# Designing a minibinder for a Fur family regulator

How can a small protein hold on to the edge of a β-strand and the helical surface beside it? A strand edge offers backbone hydrogen bonds, while the neighbouring side chains mix greasy and charged groups, and a binder has to accommodate both. The target here is a Fur family transcriptional regulator from Bacillaceae, and the binder has 75 residues.

Target sequence: MKVNEIMQILKEQGYKLTEQRKEIIETIFKQNRYVSAKEILNEVQDRFPGVSFDTIYRNLSILSDLDLLEETQFEGEAKYRVSCIEDHHHHLVCTKCGQTSVLPECPMDLLQGLAGDFRVTGHKFEIYGLCKECQQGKNT

Starting binder: GRLRIRSFVLRAANKEEAKAKVQSFAAELKALAGSDEAARNVDRFLSFMHSLLDDIDLENISIRFSFREEELDSN

The two are predicted to dock like this:
């Protein structure tokens, strides 16, 4: 999913596309990993030094409520990434160290056409968990 | 067509629990199947998921399924 598509969805839902909001979304979209609200704030503060955590969390909540954002919990801290269904991703992700592996096959193709009253144009399939190394307390 | 994304999450402490939850999810999907072919594909989905879960070594598992839906423009 491209940043412009996200901006269009927000505009259609009645949200203003301020320069701060655009920067927040672009910052999240640039990441290929789960990031915390603090990491987002630190990056956005380079261009918008007055940005608050309240502003960050408000935007994260809006994106999450619209299913444009994936949220998870790593070691008691909420982390976020852009939902990317258009690119057909199958991932195995460690929730502690962030190690990500791409799965070679996707079972979601078998579920296309299950109900005939909507068109599925893309899908995403991810498995999250604590990997063997992190189960033993290692972070590599 | 308007773009919508729908997400479903199955959470389990271990792979045995994950397999049981995938089986329950598959049973729900099979009840929605509009054809014998769709029902057989749900059975293939379940078999694939069980095999995948057997091959991974994860704890505190969360399985996420997301669909991009396009509204049919039939007006």
């Amino acid at each position: 999913m491209k940043v412009n598509e996200i901006m269009q969805i927000l505009k259609e839902q009645g949200y203003k596309l301020t320069e701060q909001r655009k920067e927040i979304i672009e910052t999240i979209f640039k990441q290929n990993r789960y990031v915390s609200a603090k990491e987002i704030l630190n990056e956005v503060q380079d261009r918008f030094p007055g940005v608050s955590f309240d502003t960050i969390y408000r935007n994260l909540s809006i994106l999450s409520d619209l299913d444009l954002l994936e949220e998870t919990q790593f070691e008691g801290e909420a982390k976020y990434r852009v939902s990317c269904i258009e690119d057909h991703h199958h991932h195995l992700v460690c929730t502690k160290c962030g190690q990500t592996s791409v799965l070679p096959e996707c079972p979601m193709d078998l579920l296309q056409g299950l109900a005939g009253d909507f068109r599925v144009t893309g899908h995403k399939f991810e498995i999250y968990g604590l990997c063997k190394e992190c189960q033993q307390g290692k972070n590599t | 067509g308007r773009l919508r994304i729908r997400s479903f999450v199955l959470r389990a402490a271990n792979k045995e629990e994950a397999k049981a939850k995938v089986q329950s999810f598959a049973a729900e999907l099979k009840a929605l199947a509009g054809s014998d072919e769709a029902a057989r594909n749900v059975d293939r989905f379940l078999s694939f998921m069980h095999s995948l879960l057997d091959d991974i070594d994860l704890e505190n598992i969360s399985i996420r399924f997301s669909f991009r839906e396009e509204e049919l423009d039939s007006n």

All structures and binding outcomes here are computed by a model, and none is measured.

At the start, the binder's second strand pairs with the target's strand from R119 to Y128, and its second helix lies against target P107, L110 and L111. Each design makes two edits to the parent sequence, meaning the best binder so far. Edited positions always belong to the binder.

## Design 1

The edits are L to V at position 58 and E to L at position 69. Loop residue L58 touches target L92, G129 and C131, and strand residue E69 touches target F118. Which is predicted to bind more tightly, this design or the parent sequence?

Result: Neither; they look equivalent, and the parent sequence stays. V58 trades target C131 for L130, and L69 adds target V120, with no evident net benefit.

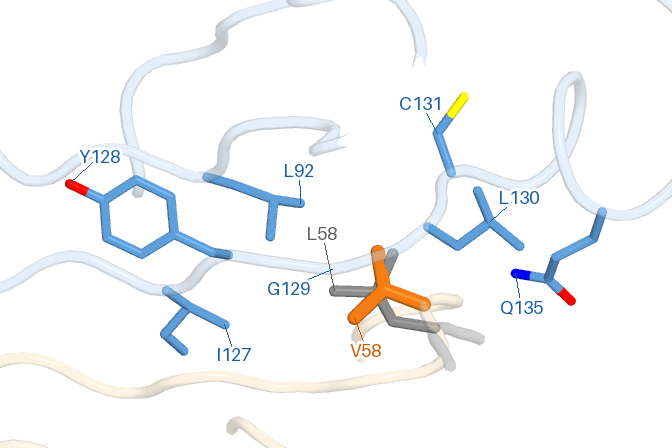
L to V at position 58 near target L92, G129, L130 and C131, with the old side chain gray, the new one orange and target residues blue. Here and below, any dashes link polar atoms that lie close in one sampled model; some don't hold up in repeat predictions, and the text doesn't count them.

## Design 2

The edits are S to E at position 62 and E to L at position 69. S62 pairs its backbone with target Y128, and E69 rests on target F118. Is the pair predicted to enhance affinity, reduce it or leave it unchanged?

Result: It enhances predicted affinity, and both edits carry forward. E62 keeps the backbone bond, and L69 reaches target F118 and V120, a greasy patch that plausibly suits leucine. Binder R64 gains a hydrogen bond to target T72, while binder M49 leaves target P107. L69 brought no gain in design 1, so E62 may matter, though neither edit is tested alone.

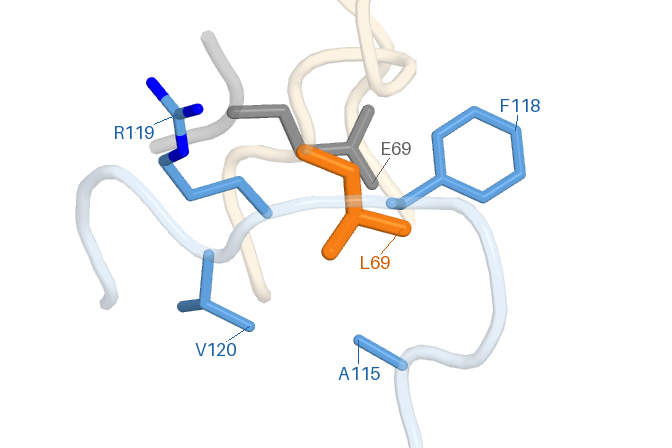
E to L at position 69, beside target F118 and V120.

## Design 3

The edits are F to M at position 45 and F to Y at position 67. Helix residue F45 covers target P107, L110 and L111, and strand residue F67 meets target M108, L111 and V120. Is this a predicted improvement on the parent sequence?

Result: No, it is a step backward and is dropped. M45 keeps only target L111, and binder R44 loses target L110. Y67 adds target H123 and a hydrogen bond to the backbone of target M108. Thinner helix packing may be the cost, or a hydroxyl in greasy surroundings.

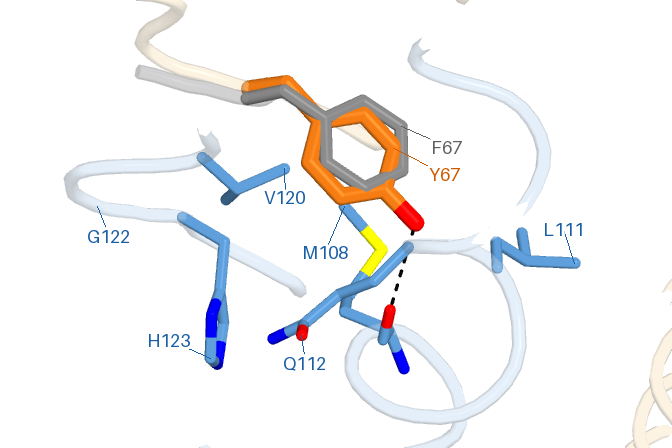
F to Y at position 67, among target M108, L111, V120 and H123.

## Design 4

The edits are R to F at position 68 and L to P at position 72. R68 makes backbone bonds with target T121 and G122. L72 makes one with target D117 and touches D117, F118 and R119. Is this design modelled as a stronger binder or a weaker one?

Result: Neither, so the parent sequence stands. F68 keeps the backbone bonds, which need no particular side chain, and adds target H123. Proline has no amide hydrogen to donate, and P72 loses both the bond and the contact with target R119.

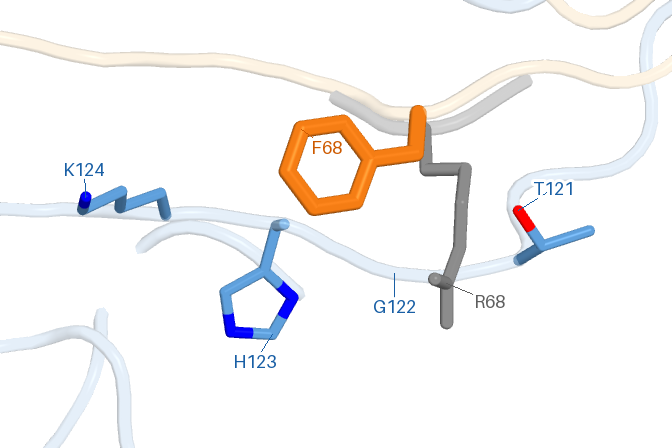
R to F at position 68, beside target T121, G122 and H123.

## Design 5

The edits are E to F at position 70 and L to P at position 72. E70 forms a backbone bond and a salt bridge with target R119, and L72 lies against target D117 to R119. Is this bad news for predicted binding?

Result: No, it is neutral, and neither edit is kept. F70 retains the backbone bond and leans on target R119 in place of the salt bridge. P72 only grazes the target, suggesting that this end of the binder contributes little.

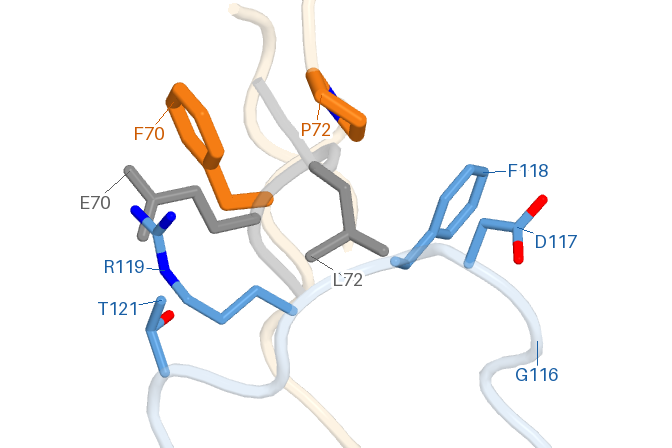
E to F at position 70 and L to P at position 72, near target D117, F118 and R119.

## Design 6

The edits are F to V at position 48 and L to V at position 58. Helix residue F48 touches target E105 and P107, and L58 touches target G129 and C131. Which is expected to bind more tightly, this design or the parent sequence?

Result: This design, which becomes the parent sequence. V48 keeps both partners, and V58 meets target L92, G129 and L130. Binder M49 regains target P107, and binder L52 moves from target L103 and I127 to P104. Smaller side chains may let the helix and loop settle better, but the credit belongs to the pair.

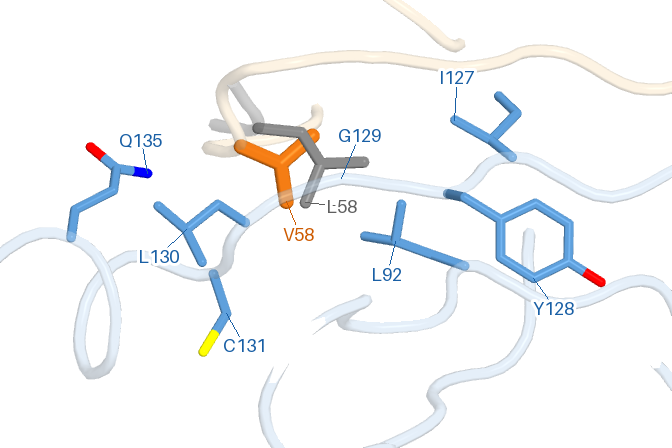
L to V at position 58, near target L92, G129, L130 and C131.

## Design 7

The edits are V to N at position 58 and E to S at position 59. V58 sits against target L92, G129 and L130. E59 pairs its backbone with target L130 and touches Q135. Do the edits raise, lower or preserve predicted affinity?

Result: They lower it and are discarded. Both new residues only brush the target, and the backbone bond to target L130 is gone. Polar asparagine probably cannot replace valine as a greasy anchor for the loop, though serine may share the blame.

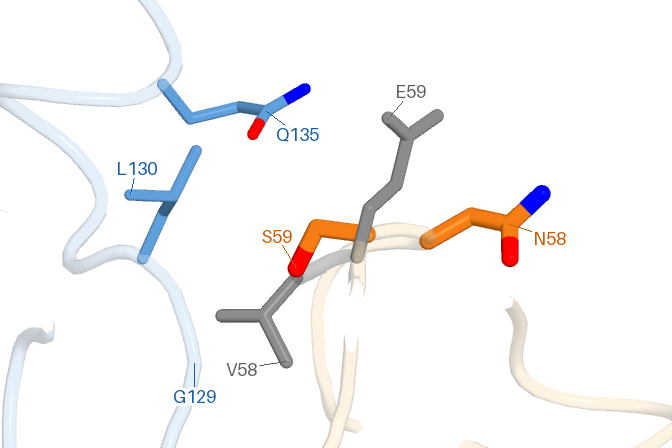
V to N at position 58 and E to S at position 59 near target G129, L130 and Q135, with the old binder laid onto the new pose.

## Design 8

The edits are R to M at position 4 and L to I at position 29. R4, in the first strand, touches target F118. L29, in the first helix, touches target L111 and L114. Does predicted binding improve?

Result: No, it is on par, and the parent sequence stays. Both residues keep their partners. Methionine can offer a nonpolar surface much like the stem of arginine, and isoleucine is about as greasy as leucine.

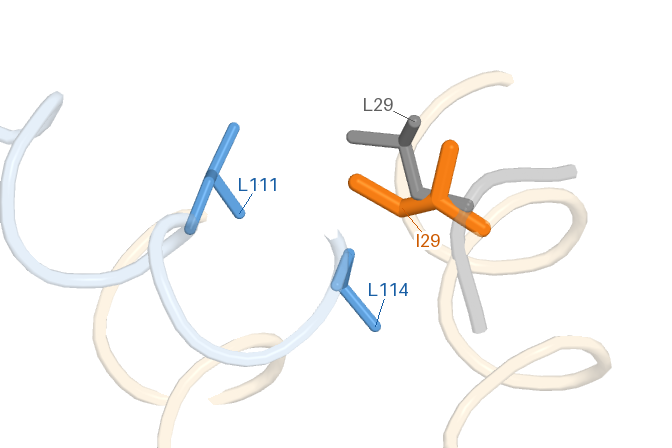
L to I at position 29, against target L111 and L114.

## Design 9

The edits are I to Y at position 63 and E to L at position 70. Strand residue I63 touches target I127, and E70 has its backbone bond and salt bridge with target R119. Is the predicted binding stronger or weaker?

Result: Weaker, so the edits are dropped. Y63 adds target F125, L70 loses the salt bridge, and binder L72 leaves target F118. Design 5 lost that bridge without a penalty, which casts suspicion on the bulky tyrosine, although leucine may simply compensate less well than phenylalanine.

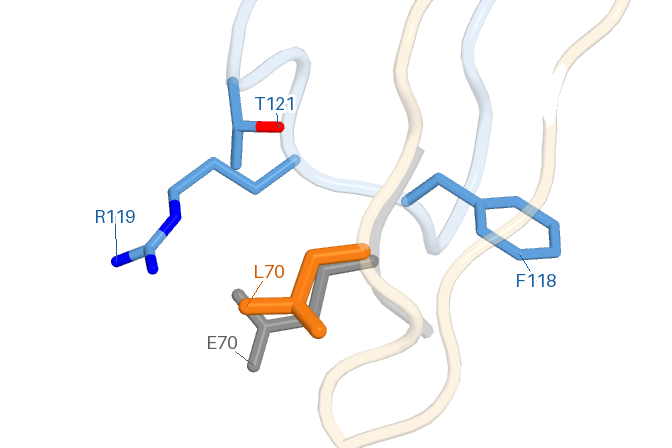
E to L at position 70, near target F118, R119 and T121.

## Design 10

The edits are L to W at position 53 and I to K at position 56. L53, in the second helix, hardly reaches target I127, and loop residue I56 touches target L92. Is predicted binding likely to suffer?

Result: Yes, it suffers, and the parent sequence is retained. W53 contacts target I127, K56 stays on target L92, and binder D57 gains a backbone bond with target K132. However, binder V58 loses target G129 and L130. Added bulk, or a charge beside leucine, may unseat the loop.

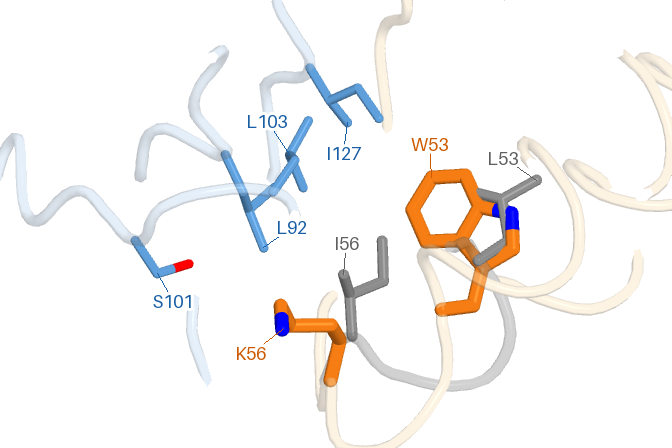
L to W at position 53 and I to K at position 56, near target L92, L103 and I127.

## Design 11

The edits are R to K at position 4 and E to A at position 59. R4 touches target F118, while E59 bonds to the backbone of target L130 and touches Q135. Which has the tighter predicted binding, this design or the parent sequence?

Result: They look alike, so nothing carries forward. K4 and A59 preserve those contacts, suggesting that position 59 needs no acid. Binder L72 loses its hold on target D117 and F118 without apparent cost.

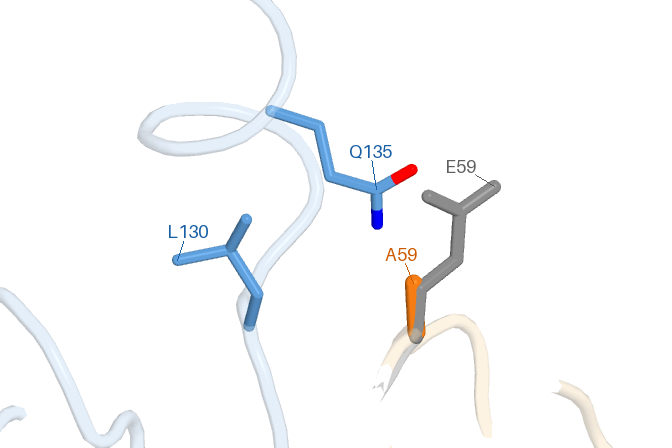
E to A at position 59, beside target L130 and Q135.

## Design 12

The edits are R to N at position 44 and E to R at position 59. Helix residue R44 touches target L110, and E59 meets target L130 and Q135. Does the model class this pair as enhancing, reducing or neutral for affinity?

Result: Neutral, and the parent sequence stays. N44 and R59 keep the same contacts. Neither old residue forms a salt bridge with the target, which may explain why changing their charges is tolerated.

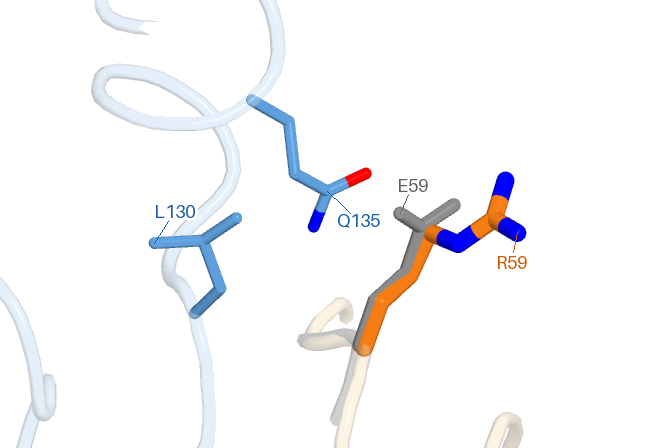
E to R at position 59, beside target L130 and Q135.

## Design 13

The edits are F to L at position 67 and L to A at position 72. F67 touches target M108, L111, V120 and H123, and L72 lies along target D117 to R119. Is this an improvement in predicted binding?

Result: No, it is level with the parent sequence and is set aside. L67 keeps only target M108, and A72 only its backbone bond with target D117. The contacts do not explain why so much lost packing is tolerated.

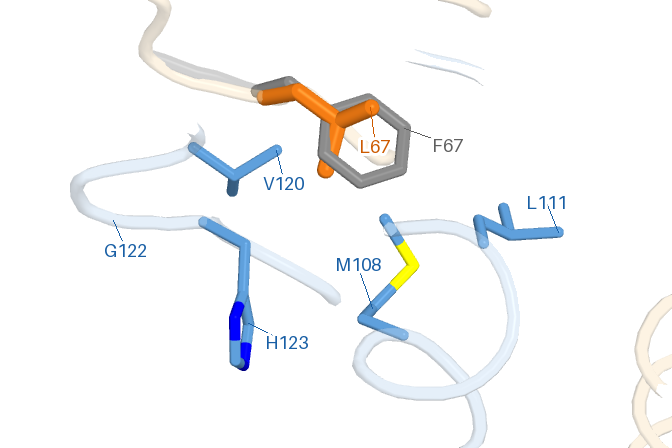
F to L at position 67, among target M108, L111, V120 and H123.

## Design 14

The edits are R to K at position 4 and D to E at position 57. R4 touches target F118, and loop residue D57 touches target K132. Should we expect a stronger binder or a weaker one?

Result: Neither; predicted binding is equivalent, and the edits are not kept. K4 stays on target F118. E57 forms a salt bridge with target K132 and a backbone hydrogen bond to target Q135. Competition from water may leave these polar contacts worth little.

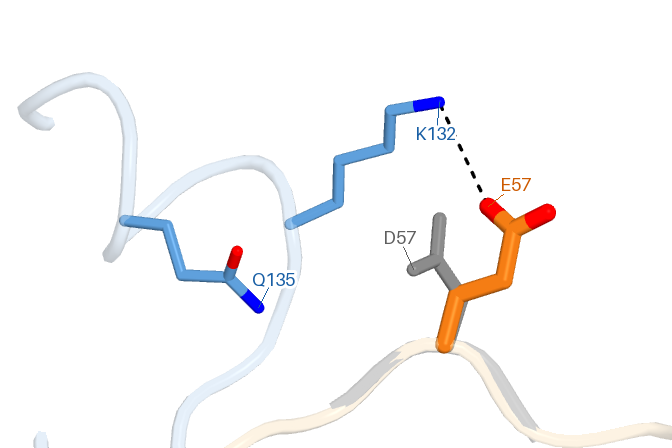
D to E at position 57, near target K132 and Q135.

## Design 15

The edits are F to Y at position 45 and E to N at position 59. F45 covers target P107, L110 and L111, and E59 meets target L130 and Q135. Do these edits harm predicted binding?

Result: No, they are neutral, and the parent sequence stands. N59 keeps its contacts and adds a hydrogen bond to target Q135. Y45 holds all three partners, unlike methionine in design 3, suggesting that a ring suits this patch.

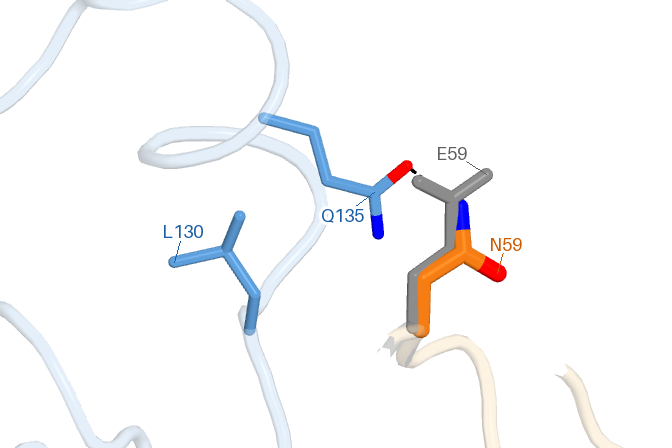
E to N at position 59, beside target L130 and Q135.

## Design 16

The edits are V to L at position 58 and E to S at position 62, both restoring starting residues. V58 touches target L92, G129 and L130, and E62 pairs with the backbone of target Y128. Which does the model favor, this design or the parent sequence?

Result: The parent sequence, which is predicted to bind more tightly and stays. L58 swaps target L130 for C131. S62 keeps the backbone bond and touches target Y128, while binder R64 loses a hydrogen bond to the backbone of target Q73. E62 might help position R64, but the two edits cannot be separated.

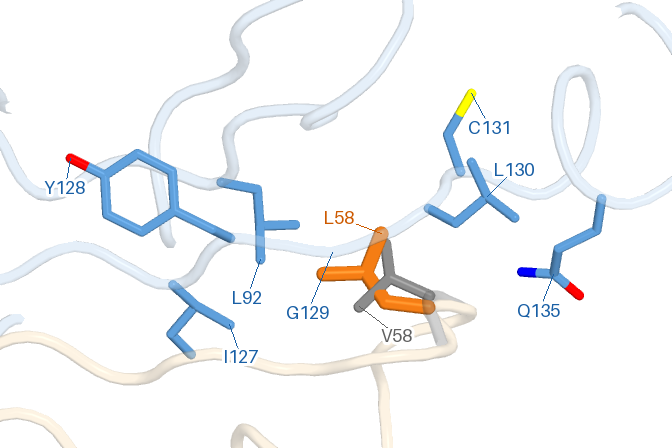
V to L at position 58, near target L92, G129, L130 and C131.

## Design 17

The edits are V to I at position 48 and E to K at position 71. V48 touches target E105 and P107, and strand residue E71 touches target F118. Does predicted affinity rise, fall or hold?

Result: It holds, and neither edit is adopted. Both residues keep their partners. Position 48 seems to have room for another methyl group, and position 71 probably meets target F118 through its carbon stem, whatever its charge.

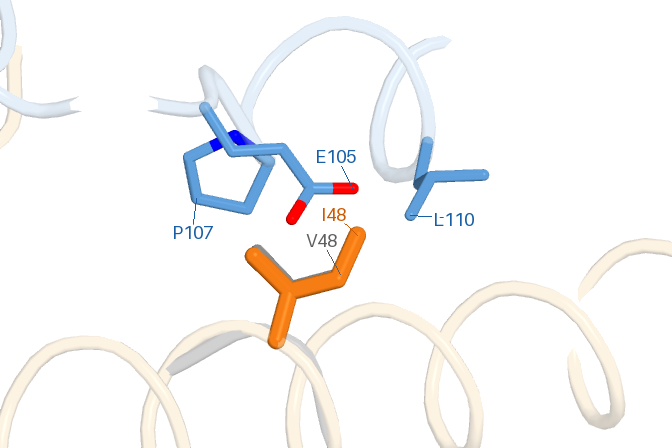
V to I at position 48, near target E105, P107 and L110.

## Design 18

The edits are E to K at position 59 and F to M at position 65. E59 meets target L130 and Q135, and strand residue F65 touches target M108 and F125. Is this a predicted improvement on the parent sequence?

Result: Yes, and both edits are kept. K59 and M65 retain the same partners, while binder I63 loses target I127 and binder R64 its bond to target T72, so the contacts do not explain the gain. Designs with A, R or N at position 59 were neutral, hinting that flexible methionine fits better, but no design isolates it.

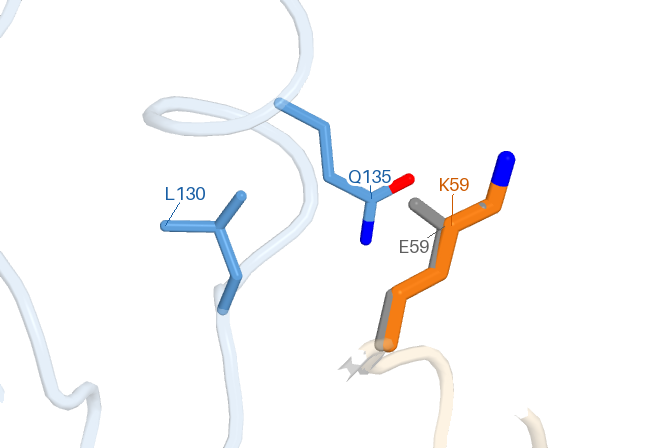
E to K at position 59, beside target L130 and Q135.

## What this target wants from a binder

Design 18 is the best overall, with a confidently modelled interface and far better predicted binding than the start. It carries V48, V58, K59, E62, M65 and L69.

Final binder: GRLRIRSFVLRAANKEEAKAKVQSFAAELKALAGSDEAARNVDRFLSVMHSLLDDIDVKNIEIRMSFRLEELDSN

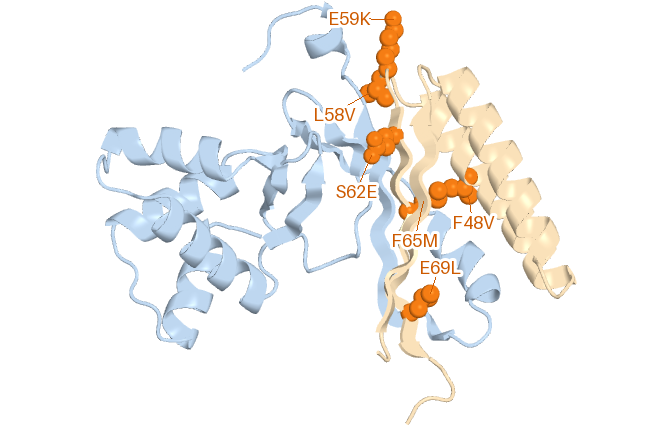
The final complex, with the target pale blue, the binder pale orange and side chains that differ from the start as orange spheres.

The predictions favor a long strand pairing, in which binder positions 62, 64, 66, 68 and 70 bond to the target's backbone from Y128 to R119. Between them, nonpolar binder residues cover greasy patches: M65 on target M108 and F125, F or L at 67 on target M108, and L69 on target F118 and V120. Glutamate at 62 belongs to a favored pair, though its role is uncertain.

In the binder's second helix, the predictions favor an aromatic ring at 45 over target P107, L110 and L111, with V or I at 48. In the loop, they favor I56 and V58 against target L92, and a backbone bond from position 59 to target L130. Binder positions 4, 59, 68 and 70 to 72 accept varied side chains, and extra polar contacts from the loop bring no predicted gain.

The predictions argue against polar or charged residues at 56 and 58, large rings at 53 and 63, and M45 combined with Y67. Each of these warnings comes from paired edits, so none convicts a single residue.